Designing a nanobody against the response regulator rcp1

The target is response regulator rcp1 from Cytophagales, or possibly one domain of it: MADDDADDRFLVKAALEDNRIKNPFVFFEDGENLLNYLFSIKDEPLPALLLLDLNMPKRDGRETLKLLRKDNRWKCIPIIIFSTSNAPEDIYSSYQLGADCYIIKPSNYEGLKQVLMSICKFWLGKDCEMD

The starting binder is a nanobody (VHH): QVQLQESGGGLVQPGGSLRLSCAASGFTFSFSGHRWYRQAPGEEREFVAFISASGGSTNYADSVKGRFTISRDNGKNTLYLQMNSLKPEDTAVYFCVALDIYGGLSWGQGTQVTVSS

Here is the predicted structure of the unmutated complex.
Amino acid sequence: MADDDADDRFLVKAALEDNRIKNPFVFFEDGENLLNYLFSIKDEPLPALLLLDLNMPKRDGRETLKLLRKDNRWKCIPIIIFSTSNAPEDIYSSYQLGADCYIIKPSNYEGLKQVLMSICKFWLGKDCEMD
Amino acid sequence: QVQLQESGGGLVQPGGSLRLSCAASGFTFSFSGHRWYRQAPGEEREFVAFISASGGSTNYADSVKGRFTISRDNGKNTLYLQMNSLKPEDTAVYFCVALDIYGGLSWGQGTQVTVSS
């Protein structure tokens, strides 16, 4: 997950723990840190899924998405835009840039837990590890 | 409330074709990503195909690449799976699944596809 908001990263981590989802999650403050991580993993398995916020410093979610889709190493990684924006223009432009899904961040913690469970089951299926 | 209803399954000979449909209601279909899954008897559900909400991004399981085509008609709120060159190993119950922009996850009831000589 790449997101510049420390509160959002904390709440996502807490919600994953409350859902008892055991899948490994790695958090980044921006798209540049995410890309540096992906560049640093040589022969290791790629992430099964990326959650990407749109508005981040240094390298925002739109630029990060463009770069990920241009590179043969990473262009097949599933990418979900995870944003507070419900604007149809943001949704549409994200899909034009190559996002696989767009999900609006819930306004409350119970909604966040539900959304993360749905993402886990939809994208990971049987690989969604729960206690 | 989101509802998904699959149709178009049946019995077909190896090498044949079927077109599955998934009719959707109760949500903004044009903003939802969709997948087809299948489950053979005694096996776990297996990913088959994905299509993004716009239809601009598609992905397929290696076992079906070049034979299956996922598509959508946002005007009819319907998801399609065109299955060509069917093999006995494609025999399964096929499910459509939706994840909407609010994180709502919905499964259809499934449609049986049987490929047998």

Residues are numbered sequentially along each chain, not by an antibody scheme. Every structure and every effect on binding described here comes from computation, not from experiment.

The site spans two helical stretches of the target and a strand. One helical stretch carries I91 and Y95, the other carries S118, F122 and W123, and the strand runs from C101 to I104, just after the acidic loop residue D100.

In the starting model, the binder's CDR1 places F31 against target I91 and R35 against target F122 and W123. CDR2 covers target Y95 and D100 and also reaches F122 and W123. CDR3 meets the strand and lies over target S118 and F122. Both chains happen to have a D100 and a Y102. Each mutant is compared with the working design, meaning the best sequence so far.

1. G33→S, in CDR1, ranks higher than the starting design. Glycine has no side chain and only grazes target C101 and F122, whereas serine forms a hydrogen bond to the backbone of target D100. The likely benefit is that a small hydroxyl-bearing side chain reaches a polar partner while needing little extra room. S33 enters the working design.

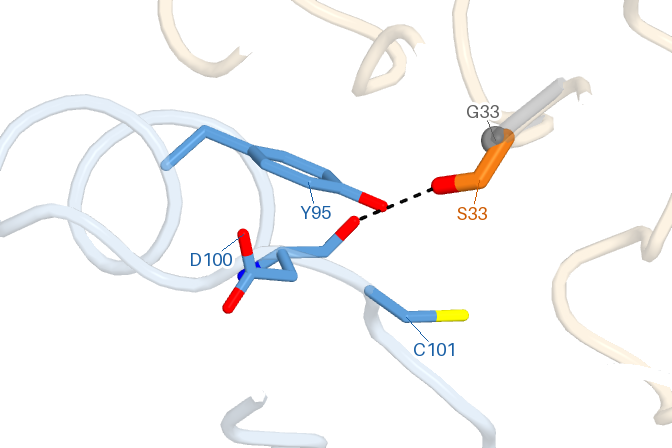
G33→S beside target Y95, D100 and C101, with the old side chain in gray, the new one in orange and target residues in blue. Throughout, dashed lines are the polar contacts of just the one model drawn; the discussion ignores those that don't recur across predictions.

2. With S54→N in CDR2, predicted binding is improved. Serine already rests against target Y95. Asparagine keeps that contact and adds a hydrogen bond to the backbone of the same residue. Its amide extends farther than a serine hydroxyl, which probably brings the target's main chain within reach. N54 is carried forward alongside S33.

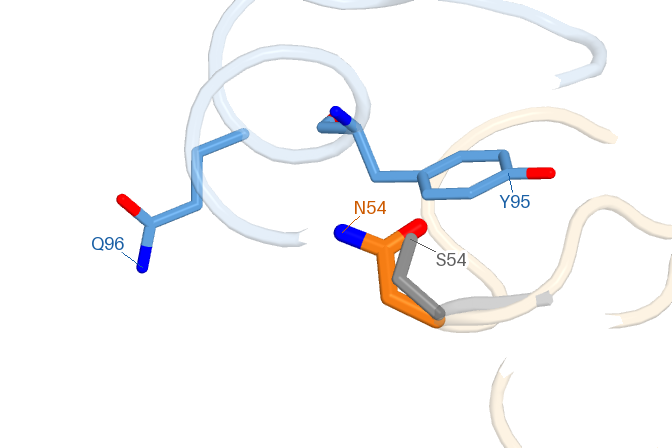
S54→N, shown with target Y95 and Q96.

3. L99→M, in CDR3, leaves predicted binding essentially unchanged. Leucine sits against a hydrophobic patch made of target C101, I103 and F122. Methionine covers the same patch and extends to target S118, while binder I101 picks up contacts with target I91 and Y102. Both side chains appear to suit this nonpolar surface, and the added contacts bring no clear advantage. The working design keeps L99.

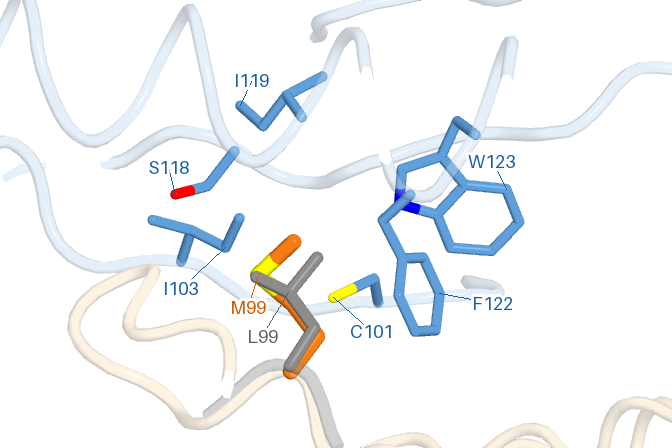
L99→M among target C101, I103, S118, I119, F122 and W123.

4. The CDR1 mutant F31→D ranks far lower. In the working design, the phenylalanine ring lies against target P88, I91 and Y92. With aspartate, the binder cannot be placed reliably on the target, so no new contacts can be described. A reasonable inference is that this hydrophobic surface needs nonpolar cover, which a short, charged side chain that prefers water cannot supply. F31 stays.

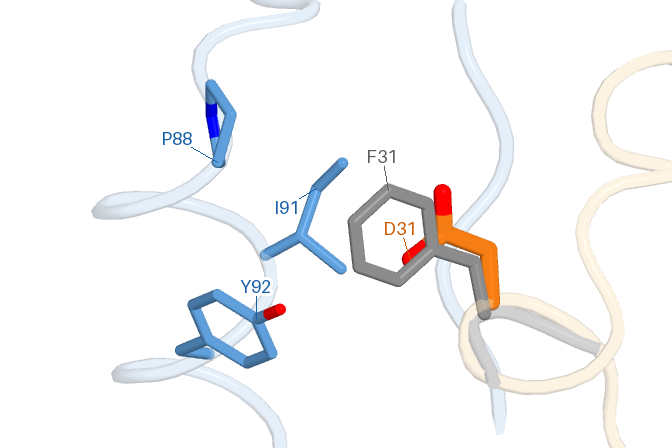
F31→D, with the mutant laid onto the earlier design's pose, near target P88, I91 and Y92.

5. D100→W, in the binder's CDR3, is inferior by the score. The aspartate has only marginal contact with target Y102 and I103, and tryptophan, for all its size, finds no consistent partner. Elsewhere, binder I101 gains contact with target Y102, while binder L105 loses contact with target S118. The bulky ring may shift the loop without contributing any packing of its own. The replacement is dropped.

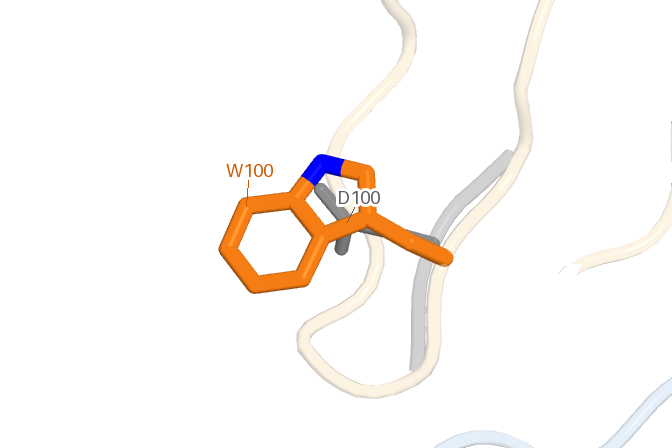
The binder's D100→W replacement, with no target residue close enough to be drawn.

6. S33→G, which restores the starting residue in CDR1, is predicted to destabilize the complex. The hydrogen bond to the backbone of target D100 disappears, and glycine merely brushes target F122. Binder S52 and N54 also stop packing against target Y95. Binder R35 gains a hydrogen bond to the backbone of target W123, and binder L99 reaches target I119, but these evidently do not compensate. Serine is thus favored at position 33 with or without binder N54, and it remains.

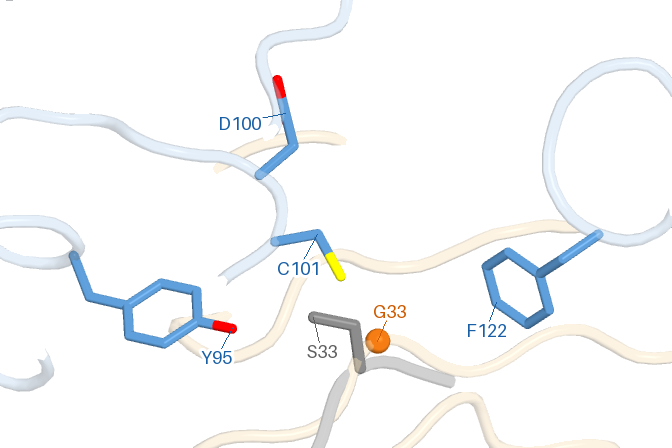
S33→G, shown with target Y95, D100, C101 and F122.

7. Predicted binding is greatly reduced by S52→L in CDR2. Serine fits against both target Y95 and D100, while leucine retains only the latter. The change spreads to its neighbors: binder F50 loses contact with target D100 and F122, and binder N54 no longer packs against target Y95, although binder S33 now touches target F122. Leucine is probably too large for this space and displaces the surrounding loop. S52 is retained.

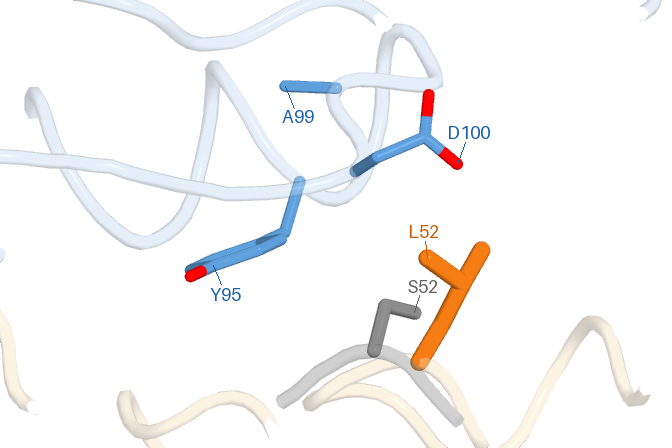
S52→L next to target Y95, A99 and D100.

8. A53→L, at the next position in CDR2, ranks lower. Alanine and leucine both touch target Y95, so the larger side chain acquires no new partner. Meanwhile binder S52 loses contact with target D100, and binder N54 loses both its packing and its hydrogen bond with target Y95. Extra bulk here seems to keep the adjacent residues from settling onto the target. The working design keeps A53.

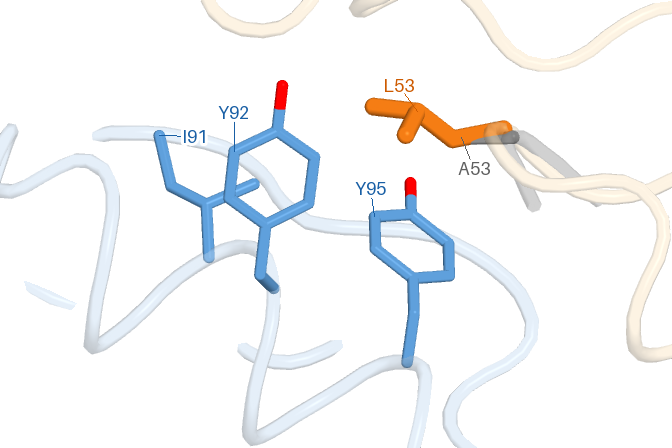
A53→L with target I91, Y92 and Y95.

9. S57→R, also in CDR2, is predicted to stabilize the complex. Serine makes a hydrogen bond to target D100. Arginine forms a salt bridge with that aspartate, lies against target R69, G98 and D100, and donates a hydrogen bond to the backbone of target K75. It also brings its positive charge close to that of target R69. Presumably the ion pair and the longer reach outweigh this repulsion. R57 joins S33 and N54 in the working design.

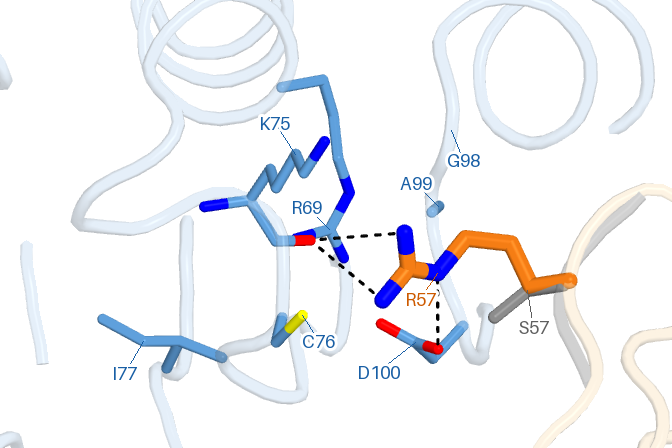
S57→R among target R69, K75, C76, I77, G98, A99 and D100.

10. With A53→V in CDR2, predicted binding is reduced. Valine touches target Y95 just as alanine does, and the losses appear in other loops. Binder F31 gives up its contact with target P88 and its backbone hydrogen bond to target Y95, and the backbone of binder G103 loses a hydrogen bond to target Q114. Taken with the leucine mutant, this suggests that even a modest increase in size at position 53 alters how the binder sits. Alanine stays.

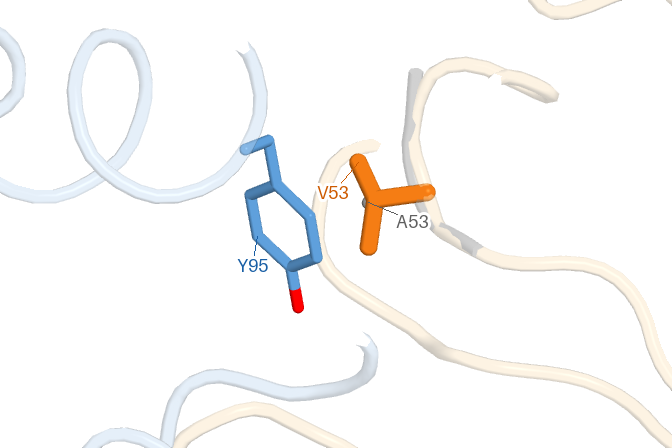
A53→V beside target Y95.

11. The CDR1 replacement R35→K is superior by the score. Both residues lie against target F122 and form a hydrogen bond to its backbone, but lysine lacks arginine's contact with target W123. The contacts therefore do not explain the gain. They do show that a slimmer positive side chain can preserve the backbone interaction. K35 is carried forward.

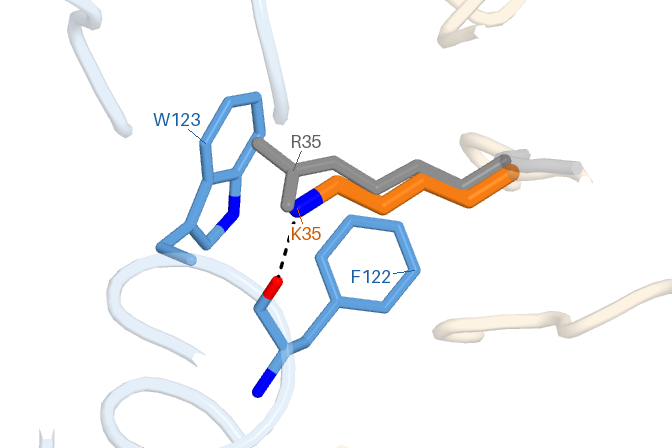
R35→K with target F122 and W123.

12. F50→N, in CDR2, ranks lower than the working design. Phenylalanine spans target D100, F122 and W123, whereas asparagine makes only glancing contact with W123. Binder S33 gains contact with target F122, apparently too little to make up the difference. A small polar amide is probably a poor substitute for a broad ring beside the target's aromatic side chains. F50 is kept.

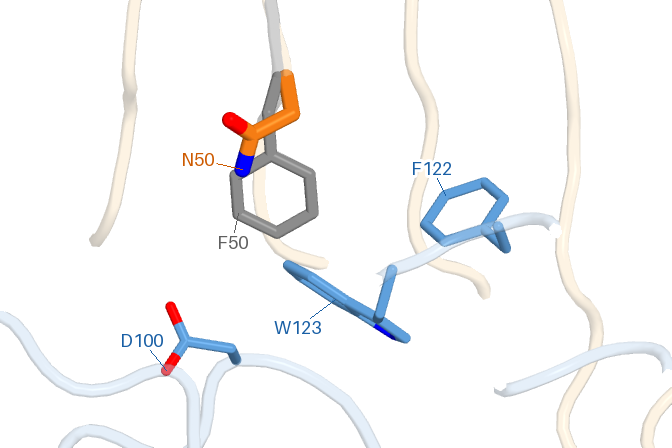
F50→N near target D100, F122 and W123.

13. Y102→S, in the binder's CDR3, ranks about level with the working design. Tyrosine rests on target I104, while serine only skims target V115. The backbone hydrogen bond from binder F31 to target Y95 is also lost. Since the ranking hardly responds, the tyrosine's contact seems to contribute little, a reminder that an aromatic residue at an interface need not be an anchor. The replacement is not adopted.

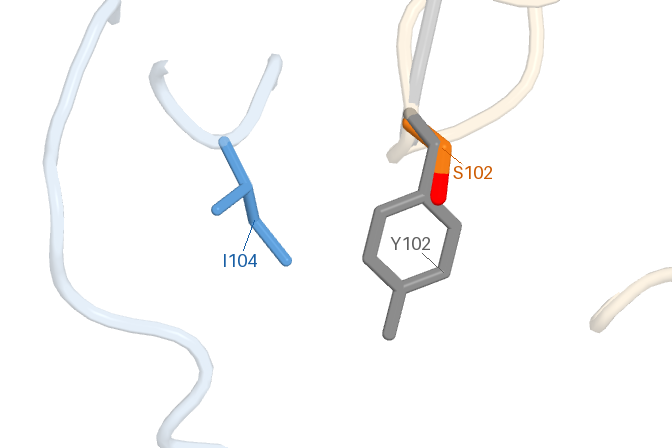
The binder's Y102→S replacement beside target I104.

14. Predicted binding is likewise about unchanged with Y102→R at the same binder position. In place of tyrosine's packing against target I104, arginine makes faint contacts with target I103, I104, Q114 and V115. Binder F31 again loses its backbone hydrogen bond to target Y95. Aromatic, small polar and long charged residues all fare similarly, which suggests a permissive position. Tyrosine remains in the working design.

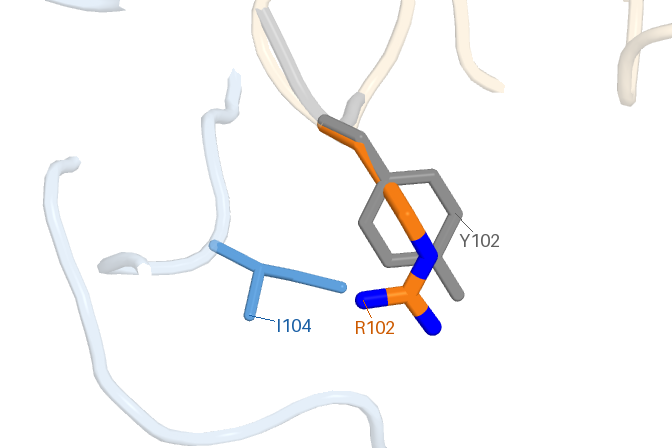
The binder's Y102→R replacement, shown with target I104.

15. S52→D, in CDR2, is predicted to destabilize the complex. Aspartate preserves serine's contacts with target Y95 and D100, but binder N54 loses its hydrogen bond to the backbone of target Y95. Aspartate is somewhat larger than serine and puts a negative charge next to target D100, so crowding and repulsion may both contribute. Limited space would also fit the heavier penalty for leucine. S52 stays.

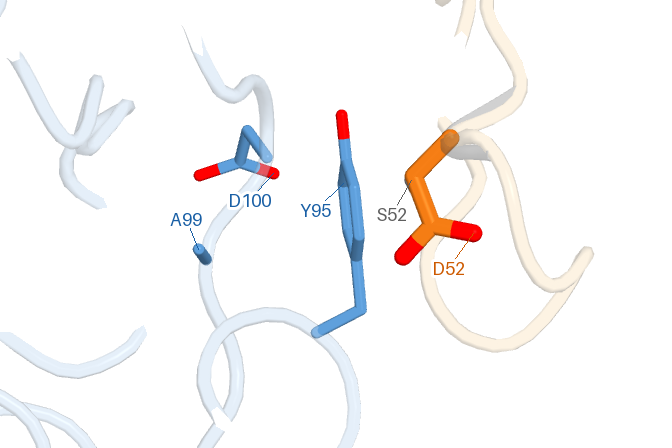
S52→D next to target Y95, A99 and D100.

16. The CDR3 mutant I101→Y is neither superior nor inferior by the score. Both residues lie against target I104 and share a main-chain to main-chain hydrogen bond with it. Tyrosine additionally reaches target I91, while binder F31 loses its backbone hydrogen bond to target Y95. A bond between backbones requires no particular side chain, which may be why the exchange is tolerated. The working design keeps I101.

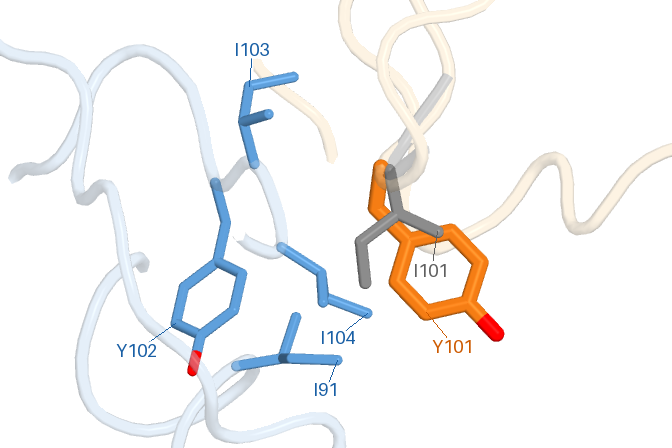
I101→Y with target I91, Y102, I103 and I104.

17. R57→H, in CDR2, reduces predicted binding. Histidine still touches target R69 and G98, but it offers target D100 a hydrogen bond in place of the salt bridge, and the bond to the backbone of target K75 is gone. Histidine is shorter than arginine and mostly uncharged at neutral pH. Relief from the like charge of target R69 thus appears to be worth less than arginine's reach and ion pair. R57 is retained.

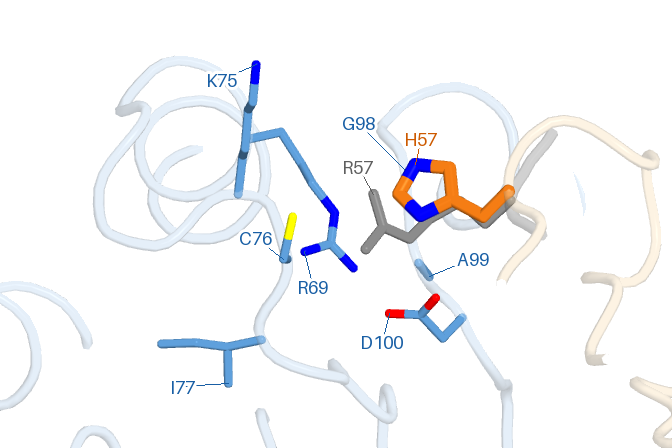
R57→H among target R69, K75, C76, I77, G98, A99 and D100.

18. G103→S, in CDR3, ranks lower. The glycine backbone forms a hydrogen bond to target S118, whereas serine holds no persistent contact with the target. Glycine can approach surfaces closely and adopt backbone angles that are unfavorable for other residues, and either property may be needed at this point in the loop. G103 stays.

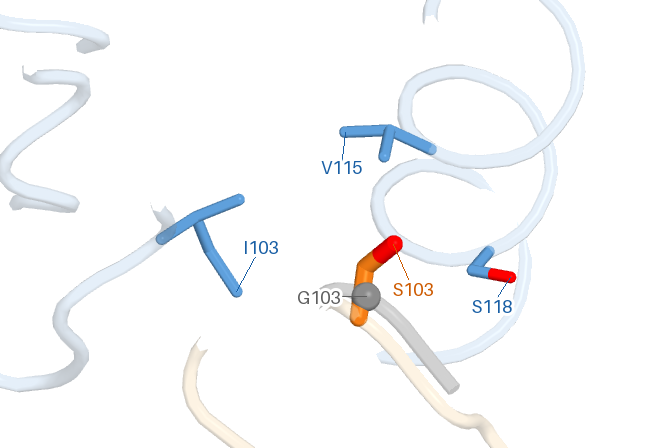
G103→S near target I103, V115 and S118.

The best design overall is G33→S/R35→K/S54→N/S57→R. It ranks far higher than the starting nanobody, and its interface is predicted with confidence.

Its sequence is: QVQLQESGGGLVQPGGSLRLSCAASGFTFSFSSHKWYRQAPGEEREFVAFISANGGRTNYADSVKGRFTISRDNGKNTLYLQMNSLKPEDTAVYFCVALDIYGGLSWGQGTQVTVSS

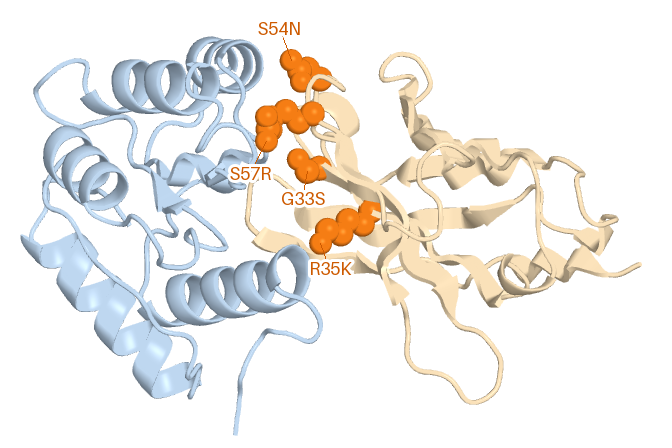
The whole final complex, with the target in pale blue, the binder in pale orange and the side chains that differ from the start as orange spheres.

For this target, the predictions favor a binder that covers the hydrophobic patches with matching side chains. Binder F31 lies on target P88 and I91, and binder F50 on target F122 and W123. The polar replacements tried at these positions both reduce predicted binding, severely so for aspartate at 31. Binder position 99 covers target C101, I103 and F122 about equally well with leucine or methionine. Binder V97 and L105 also meet target F122, though their importance is untested.

Around this packing, the predictions favor polar groups that reach the target's backbone and its acidic loop residue. Binder S33, N54 and K35 form hydrogen bonds to the main chain of target D100, Y95 and F122, respectively, although the preference for lysine over arginine at 35 is unexplained. At binder position 57, long, positive arginine pairs with target D100 and is preferred to serine or histidine.

Finally, the predictions favor keeping the close-fitting binder positions small: serine at 52, alanine at 53 and glycine at 103. They argue against added bulk at these positions, aspartate at 52, and tryptophan at binder position 100. There is more freedom at binder position 101, where isoleucine and tyrosine both keep the backbone bond to target I104, and at binder position 102, where tyrosine, serine and arginine rank alike.